# Reading a binder interface one change at a time

Our target is an ATP/GTP-binding protein from Actinomadura, and the sequence shown here may be just one domain of it. Our binder is a small helical protein. Every structure and every binding outcome we discuss is a computed estimate, and only experiments could confirm any of it.

Target sequence: MGLTDNEAVDAVNGPGGNAPPAQAPPTTLQLVDEALTTKGFPVPVVHTAPNGKTYVRVRTALWVDNFDVVQTEPVSAGDQTVQATAKPVSVRWNMGEDEFTCKSAGSKDGKSCNYTYKQSSARQPGGKYQITATITWNITWTCEGDDCDNAGGDLGERPISSGPTPLVVSEIQTNTGQ

Starting design: NLLALLAAAKNYDNYEDYSHLFDALQQLFQARKKEAKKEKGGKLSKEEEEELIDAEYEAMQEMQDAMFELMAQQ

The two are predicted to dock like this:
Amino acid sequence: MGLTDNEAVDAVNGPGGNAPPAQAPPTTLQLVDEALTTKGFPVPVVHTAPNGKTYVRVRTALWVDNFDVVQTEPVSAGDQTVQATAKPVSVRWNMGEDEFTCKSAGSKDGKSCNYTYKQSSARQPGGKYQITATITWNITWTCEGDDCDNAGGDLGERPISSGPTPLVVSEIQTNTGQ
Amino acid sequence: NLLALLAAAKNYDNYEDYSHLFDALQQLFQARKKEAKKEKGGKLSKEEEEELIDAEYEAMQEMQDAMFELMAQQ
Repeated sequence: MGLTDNEAVDAVNGPGGNAPPAQAPPTTLQLVDEALTTKGFPVPVVHTAPNGKTYVRVRTALWVDNFDVVQTEPVSAGDQTVQATAKPVSVRWNMGEDEFTCKSAGSKDGKSCNYTYKQSSARQPGGKYQITATITWNITWTCEGDDCDNAGGDLGERPISSGPTPLVVSEIQTNTGQ
Repeated sequence: NLLALLAAAKNYDNYEDYSHLFDALQQLFQARKKEAKKEKGGKLSKEEEEELIDAEYEAMQEMQDAMFELMAQQ
């Protein structure tokens, strides 16, 4: 009868009588979370018109790419299959000097989403504002099968933010000292 | 001059790249300011300079409105 610490020990109670504990099946919501994690959400892409440089007191058009429905593939475990759908609802714009919300993706014509700067970017780091846009999706899901805890539900809102987009905002200068 | 710039812009594949049109408009107004100074003996009052600045912004706003209408038809 010997005791060994860590290696090659055949336990006195050999493994033939013990099975590992069965893993619990996922809940419906765990499966929905898996579906959403596997799909992922796109990062918004900021656009302005004009691009790269605008002026105070002049409307600048704003829009984003990726303002789209995000739908997962169906995901199954046991007798349940889930699918989630995220519908885009709004874009929160941080323009540096102000924040506001548009209820659309925006457009190149500026009609649904635009901004008029009050201050030039001269006092900003690098002489530029850094613009971010945050798309908010509203997420719902469905489940089919006998193992579903519920047939569907609403997970609420999911915001995803862009990286910064630089924009020079100029102003018309008087002729100083001249 | 401005009409030629707007006509060229309507064929752009990438409408957000028209900031240079505002720069061209600013250059036009710098020339207008220089002419106004010549008519007034070489110097403008503060009020006269502000009126020219406001007129330049109004022209920029009108150019942007025209660009928005053009983009709405794309």

Let's look at how the starting design sits. Two of its helices do most of the work. On the second helix, Tyr18 rests against the target's Ala49 and Pro50, and Phe22 reaches Pro50, Tyr55 and Val58. Nearby, the binder's Asp23 forms a salt bridge with the target's Lys53. Just before this helix, Glu16 lies in a loop beside the target's Ala49, Asn51 and Trp63.

The third helix carries a mixed surface. Its Met60 is buried against the target's Tyr55, Val58 and Ile172, while Asp54 and Asp65 pair with the target's Arg57 and Arg59. Gln61 and Gln64 hydrogen-bond to the target's backbone. Further along, Phe68 and Met71 cover the region around the target's Asp109.

In each round we make a change to the working design, meaning the best one so far, and compare the two. Before each answer, try a guess: what does the old side chain do, and can the new one still do it?

## p.Tyr18Gln

We begin on the second helix, replacing an aromatic residue with a polar, non-aromatic one. Variant p.Tyr18Gln is predicted to behave as a compromised binder, so the working design stays as it is.

Tyr18 touches the target's Ala49 and Pro50; Gln18 keeps only Pro50. Nearby, the binder's Ser19 loses its contact with Lys53, and Asp23 loses its hydrogen bond to Tyr55. The likely reason is that glutamine cannot replace the aromatic surface of tyrosine here.

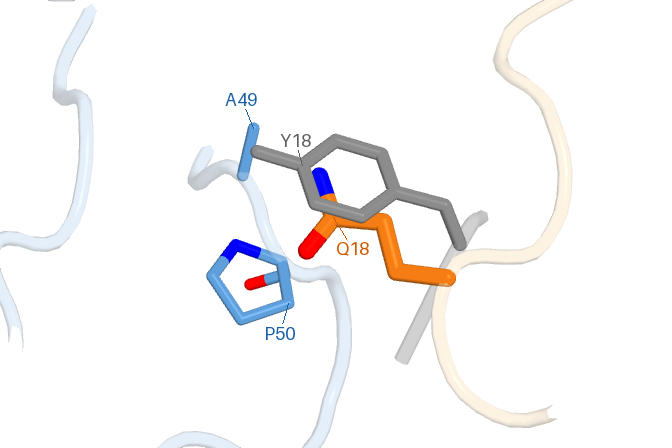
Close-up of p.Tyr18Gln, with the old side chain in gray, the new one in orange, and the target's Ala49 and Pro50 in blue. In every panel, a dashed line is a polar contact in that particular model; the description keeps to bonds found in a majority of the models.

## p.Phe68Trp

Now the third helix, where one aromatic residue replaces another, larger this time. It seems from the model that the p.Phe68Trp variant binds the target less strongly than the working design, which we therefore keep.

Phe68 packs against the target's Arg59, Ala61, Asp109 and Gly110. Trp68 holds on to all of these except Ala61. Elsewhere, the binder's Gln64 loses its packing against Val58. We can infer that the bulkier ring fits this patch less well: more aromatic surface does not automatically mean more useful contact.

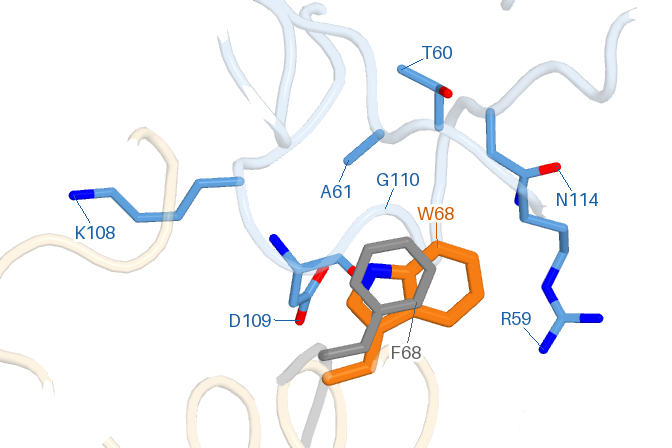
Close-up of p.Phe68Trp beside the target's Arg59, Ala61, Asp109 and Gly110.

## p.Tyr18Phe

Back to position 18, this time keeping the ring and removing only the hydroxyl. Predicted affinity for p.Tyr18Phe: a decline from the working design, which again carries forward.

Phe18 still rests on the target's Pro50 but no longer on Ala49. The binder's Phe22 also loses its packing against Pro50 and Val58, and Ser19 loses Lys53. Tyrosine's polar hydroxyl probably matters alongside its ring, although the model lists no hydrogen bond for it, so the contacts leave its exact role open.

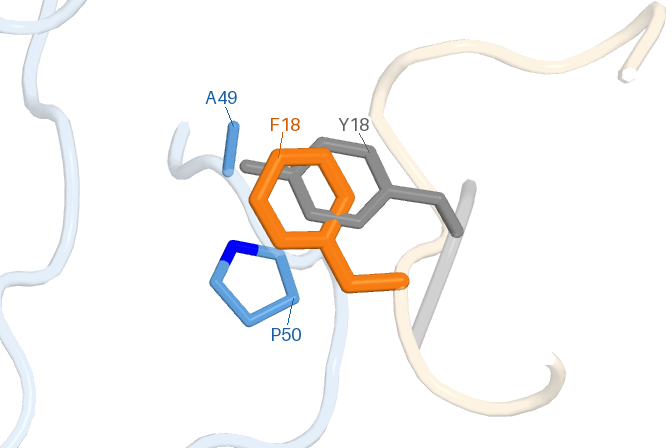
Close-up of p.Tyr18Phe beside the target's Ala49 and Pro50.

## p.Gln64Glu

In this round a neutral amide on the third helix becomes an acid of similar size. What is modelled is p.Gln64Glu, and it appears to impair binding to the target severely. The working design is unchanged.

Gln64's side chain hydrogen-bonds to the backbone of the target's Ala49 and Arg59, and it packs against Val58. Glu64 gains a salt bridge with Arg59 and keeps the hydrogen bond to that residue's backbone, but it loses Ala49 and Val58. The new charge pairing evidently does not make up for the change. A reasonable inference is that this spot favors a neutral amide over a negative charge.

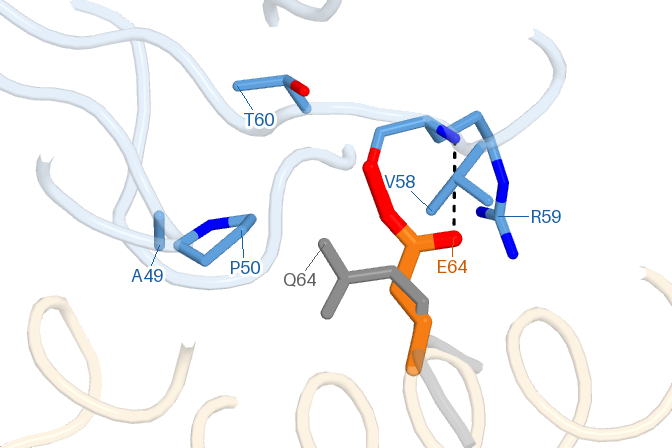
Close-up of p.Gln64Glu beside the target's Ala49, Val58 and Arg59.

## p.Met60Phe

Next comes the greasy center of the third helix, where a flexible side chain gives way to a rigid aromatic one. In the prediction, p.Met60Phe likely disfavors complex formation, and by a large margin. We stay with the working design.

Met60 packs against the target's Tyr55, Val58 and Ile172. For Phe60, the model cannot settle on a reliable placement, so we shouldn't read replacement contacts into it. The rigid ring may simply suit this pocket poorly.

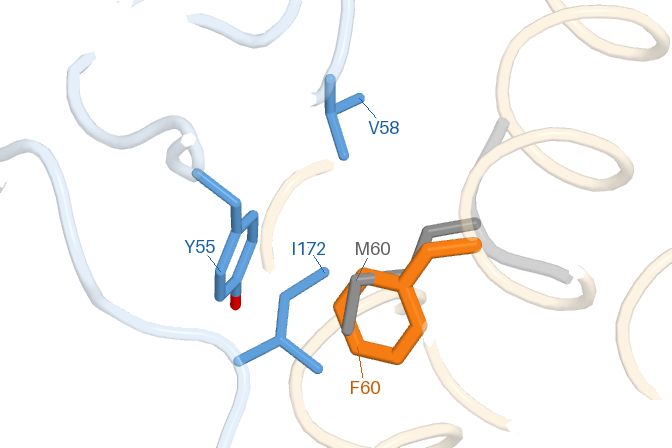
Close-up of p.Met60Phe beside the target's Tyr55, Val58 and Ile172.

## p.Phe22Tyr

We return to the second helix and add a hydroxyl to an aromatic ring. For the p.Phe22Tyr variant, we'd expect binding to be weaker than the working design's, so the change is not carried forward.

Phe22 packs against the target's Pro50, Tyr55 and Val58; Tyr22 keeps the first two and loses Val58. The binder's Glu16 also loses its packing against Ala49 and Trp63. The added polar group probably sits less comfortably than plain phenylalanine against this largely nonpolar surface.

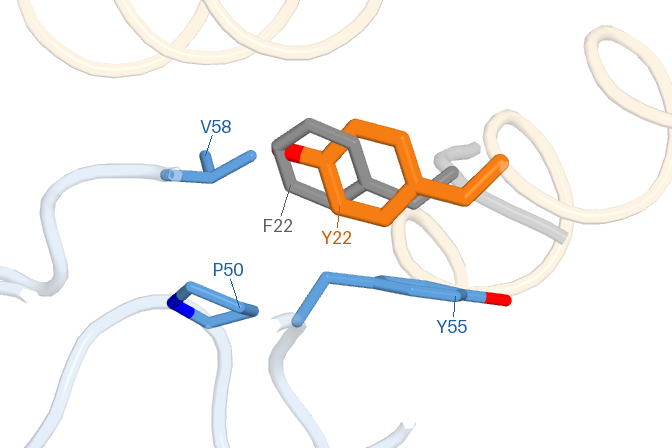
Close-up of p.Phe22Tyr beside the target's Pro50, Tyr55 and Val58.

## p.Phe22Met

The same position now takes a side chain that is still hydrophobic but has no ring. Variant p.Phe22Met is predicted to behave as a badly compromised binder, and the working design remains in place.

Met22 keeps the target's Tyr55 but loses Pro50 and Val58. At a distance, the binder's Gln64 loses its hydrogen bond to the backbone of Ala49. It looks as though hydrophobicity alone is not enough here, and that the aromatic ring contributes too.

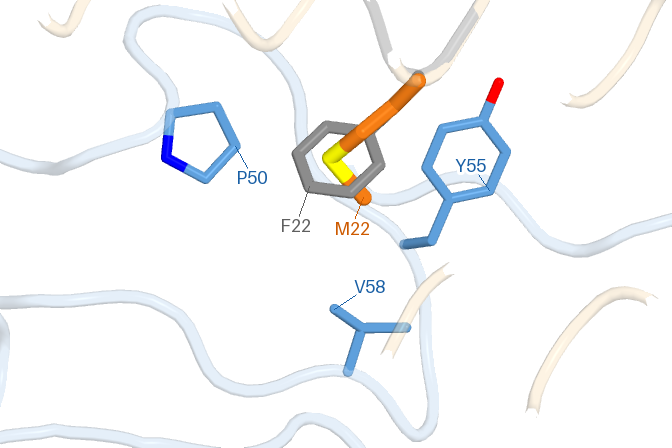
Close-up of p.Phe22Met beside the target's Pro50, Tyr55 and Val58.

## p.Gln61Ile

On the third helix, a polar amide becomes a branched hydrocarbon. It seems from the model that the p.Gln61Ile variant binds the target less strongly than the working design, which we keep.

Gln61's side chain hydrogen-bonds to the backbone of the target's Arg57 and packs against Val58. Ile61 makes only slight contact with either residue, and Gln64 loses its hydrogen bond to Ala49's backbone. The simplest inference is that isoleucine cannot supply the side-chain hydrogen bond that the amide made.

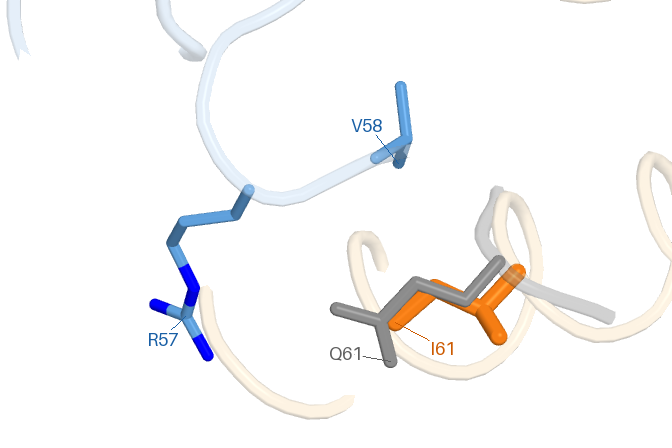
Close-up of p.Gln61Ile beside the target's Arg57 and Val58.

## p.Glu16Phe

Here a charged residue in the loop before the second helix becomes a large aromatic one. Predicted affinity for p.Glu16Phe: no real departure from the working design. It offers no clear gain, so we don't carry it forward.

Glu16 packs against the target's Ala49, Asn51 and Trp63, and its backbone hydrogen-bonds to that of Asn51. Phe16 keeps the backbone bond and Trp63, gives up the packing against Ala49 and Asn51, and picks up Lys108. These gains and losses may roughly cancel.

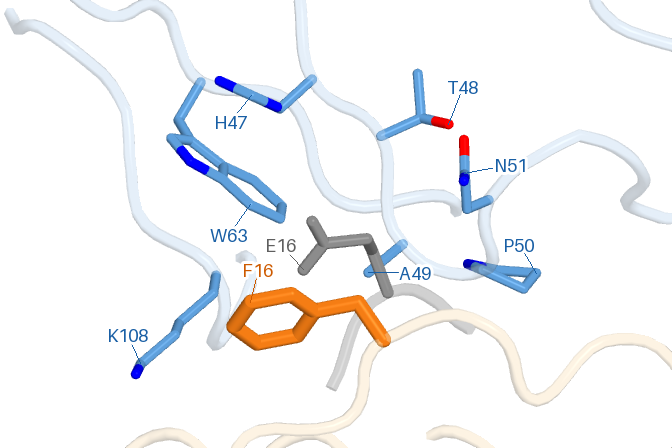
Close-up of p.Glu16Phe beside the target's Ala49, Asn51, Trp63 and Lys108.

## p.Met60Trp

We revisit the center of the third helix with the largest aromatic side chain. What is modelled is p.Met60Trp, and it appears to impair binding to the target severely. The working design holds.

Met60's packing against the target's Tyr55, Val58 and Ile172 is again replaced by a side chain the model cannot place with confidence. As with phenylalanine, a bulky, rigid ring is probably a poor substitute for flexible methionine.

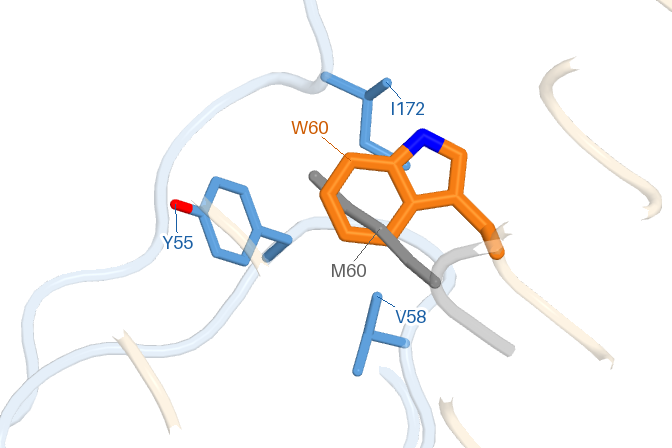
Close-up of p.Met60Trp beside the target's Tyr55, Val58 and Ile172.

## p.Met71Glu

Near the end of the third helix, a hydrophobic residue becomes an acid. In the prediction, p.Met71Glu likely disfavors complex formation, so we leave Met71 alone.

Both side chains touch the target's Lys108 and Asp109, so the list of partners doesn't separate them. The binder's Glu16 loses Ala49 and Ser19 loses Lys53, both away from the change. One plausible cost is the new negative charge beside Asp109, even with Lys108 close by.

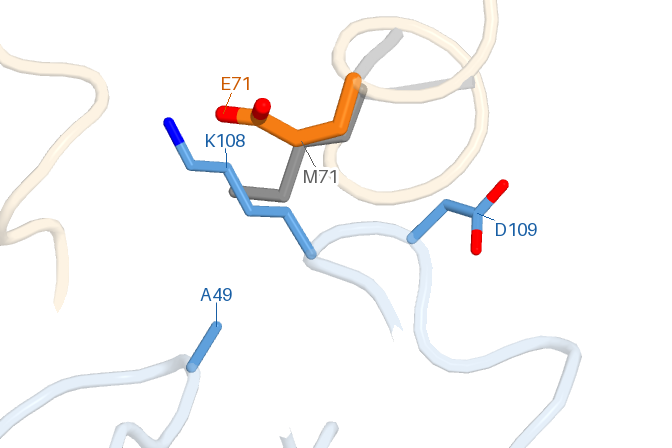
Close-up of p.Met71Glu beside the target's Lys108 and Asp109.

## p.Gln61Asn

Position 61 now keeps its amide but on a shorter side chain. For the p.Gln61Asn variant, we'd expect binding to be stronger than the working design's. This change is carried forward, and Asn61 is part of the new working design.

Gln61 reached the backbone of the target's Arg57 and packed against Val58. Asn61's side chain hydrogen-bonds to the backbone of both Arg57 and Arg59, and it also contacts Arg59's side chain. Asn61's own backbone hydrogen-bonds to Arg59 as well. Packing is lost between Glu16 and Ala49, and between Gln64 and Val58. The shorter amide probably serves this polar stretch better.

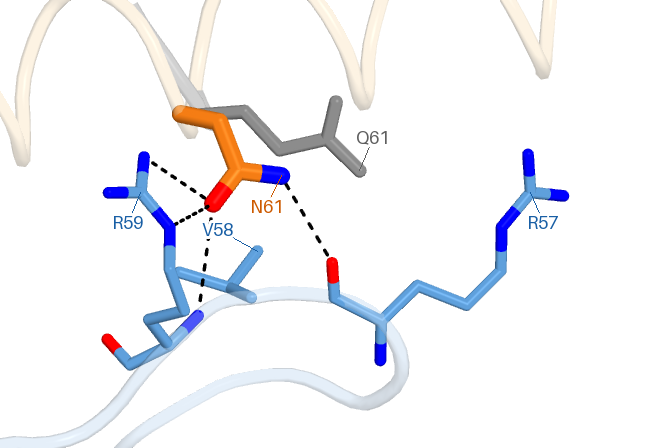
Close-up of p.Gln61Asn beside the target's Arg57, Val58 and Arg59.

## p.Glu56Gly

Still on the third helix, a charged side chain is removed altogether. Variant p.Glu56Gly is predicted to behave as an improved binder, and it joins p.Gln61Asn in the working design.

Glu56 packs against the target's Ile172, which Gly56 scarcely reaches. Yet the binder's Phe29 now packs against Ile172, Gln26 hydrogen-bonds to the backbone of Gln173, and Glu16 regains Ala49. Losing the bulk at position 56 may let the neighboring helix engage this loop more fully, though glycine can also loosen a helix, and the contacts don't settle the cause.

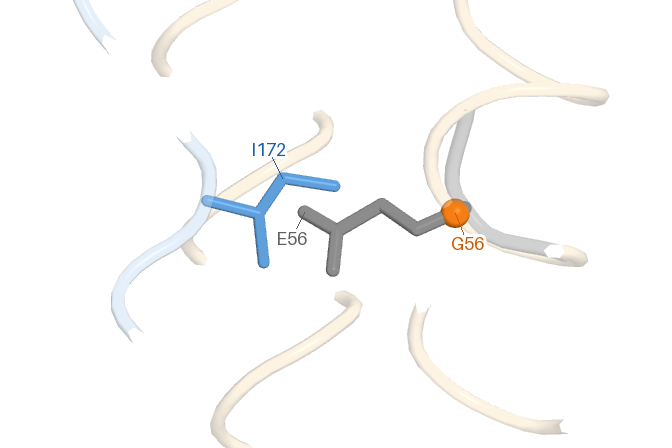
Close-up of p.Glu56Gly beside the target's Ile172.

## p.Tyr18Phe, a second look

We repeat an earlier change, now against a different background. It seems from the model that the p.Tyr18Phe variant binds the target less strongly than the working design, so tyrosine stays.

This time Phe18 keeps both Ala49 and Pro50. The visible losses belong to Glu16, which no longer packs against Ala49 or Asn51. Losing the hydroxyl again looks unfavorable, but the direct contacts at position 18 don't explain why.

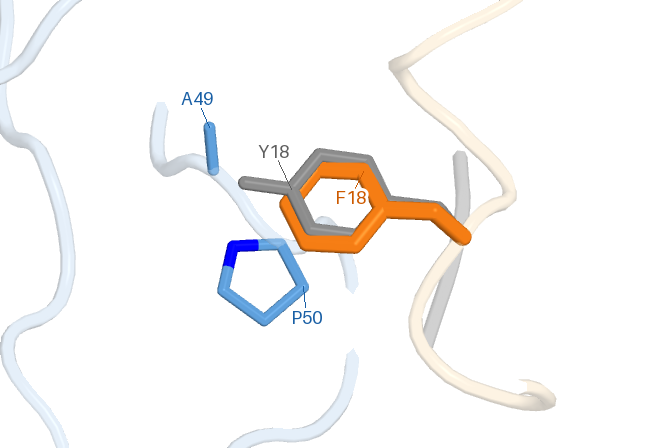
Close-up of p.Tyr18Phe in the updated design, beside the target's Ala49 and Pro50.

## p.Gln64Lys

Finally, the amide at position 64 becomes a positively charged side chain. Predicted affinity for p.Gln64Lys: a decline from the working design, which keeps Gln64.

Gln64 hydrogen-bonds to the backbone of the target's Ala49 and Arg59. Lys64 packs against Val58 and Arg59 instead, losing those bonds. The binder's Asp65 also loses its salt bridge with Arg59, and Asn61 loses its hydrogen bond to that residue's backbone. Placing a positive charge beside Arg59 is the likely problem.

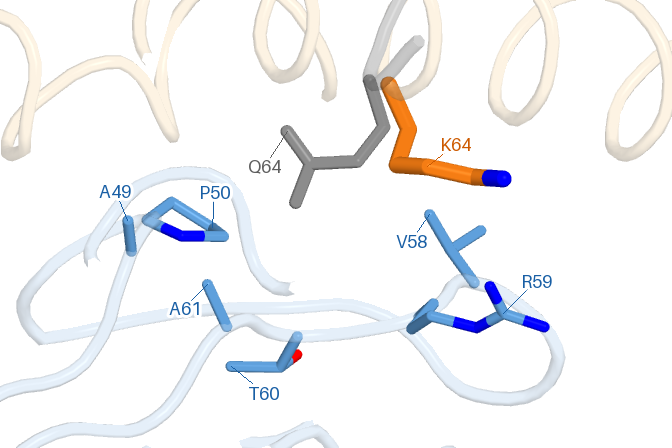
Close-up of p.Gln64Lys beside the target's Ala49, Val58 and Arg59.

## The final design

The overall best is the starting design with p.Gln61Asn and p.Glu56Gly together, and it is predicted to bind far better than the start.

Final design: NLLALLAAAKNYDNYEDYSHLFDALQQLFQARKKEAKKEKGGKLSKEEEEELIDAGYEAMNEMQDAMFELMAQQ

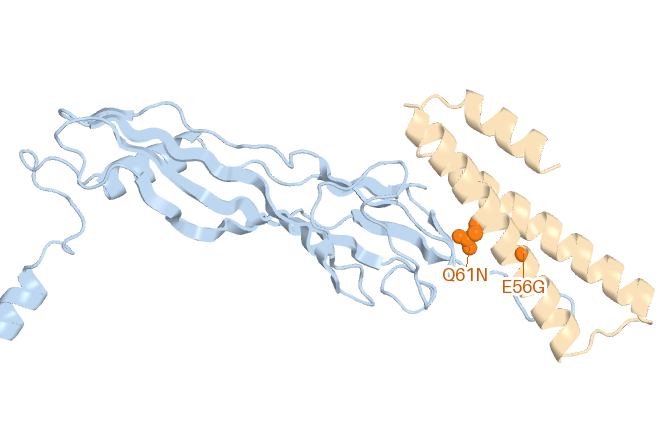
The whole final complex, with the target in pale blue, the binder in pale orange, and the side chains that differ from the start shown as orange spheres.

## What this target wants from a binder

The predictions favor a hydrophobic core framed by well-placed polar groups. Opposite the target's Pro50, Tyr55 and Val58, position 22 wants phenylalanine: tyrosine weakens the predicted binding, and methionine weakens it more. Position 60 wants flexible methionine, and the bulky aromatics tried there are strongly disfavored. At position 18, tyrosine does better than either glutamine or phenylalanine, which suggests that its ring and its hydroxyl both count.

Along the target's Arg57 and Arg59, the backbone rewards neutral amides. Asparagine is the best choice tried at position 61, and glutamine at position 64, where either charge hurts. The acids at 54 and 65 suit these arginines, as Asp23 suits Lys53, though none of them was varied directly.

Near Asp109, the predictions favor keeping Phe68 and Met71 over a larger ring or an added acid. Position 16 tolerates phenylalanine without a clear gain. Around Ile172 and the loop after it, glycine at 56 is favored, while the second helix supplies the contacts; why this helps remains uncertain.

The broader lesson is to match size, shape and polarity together. An extra ring or a new salt bridge can look attractive and still cost more than it brings.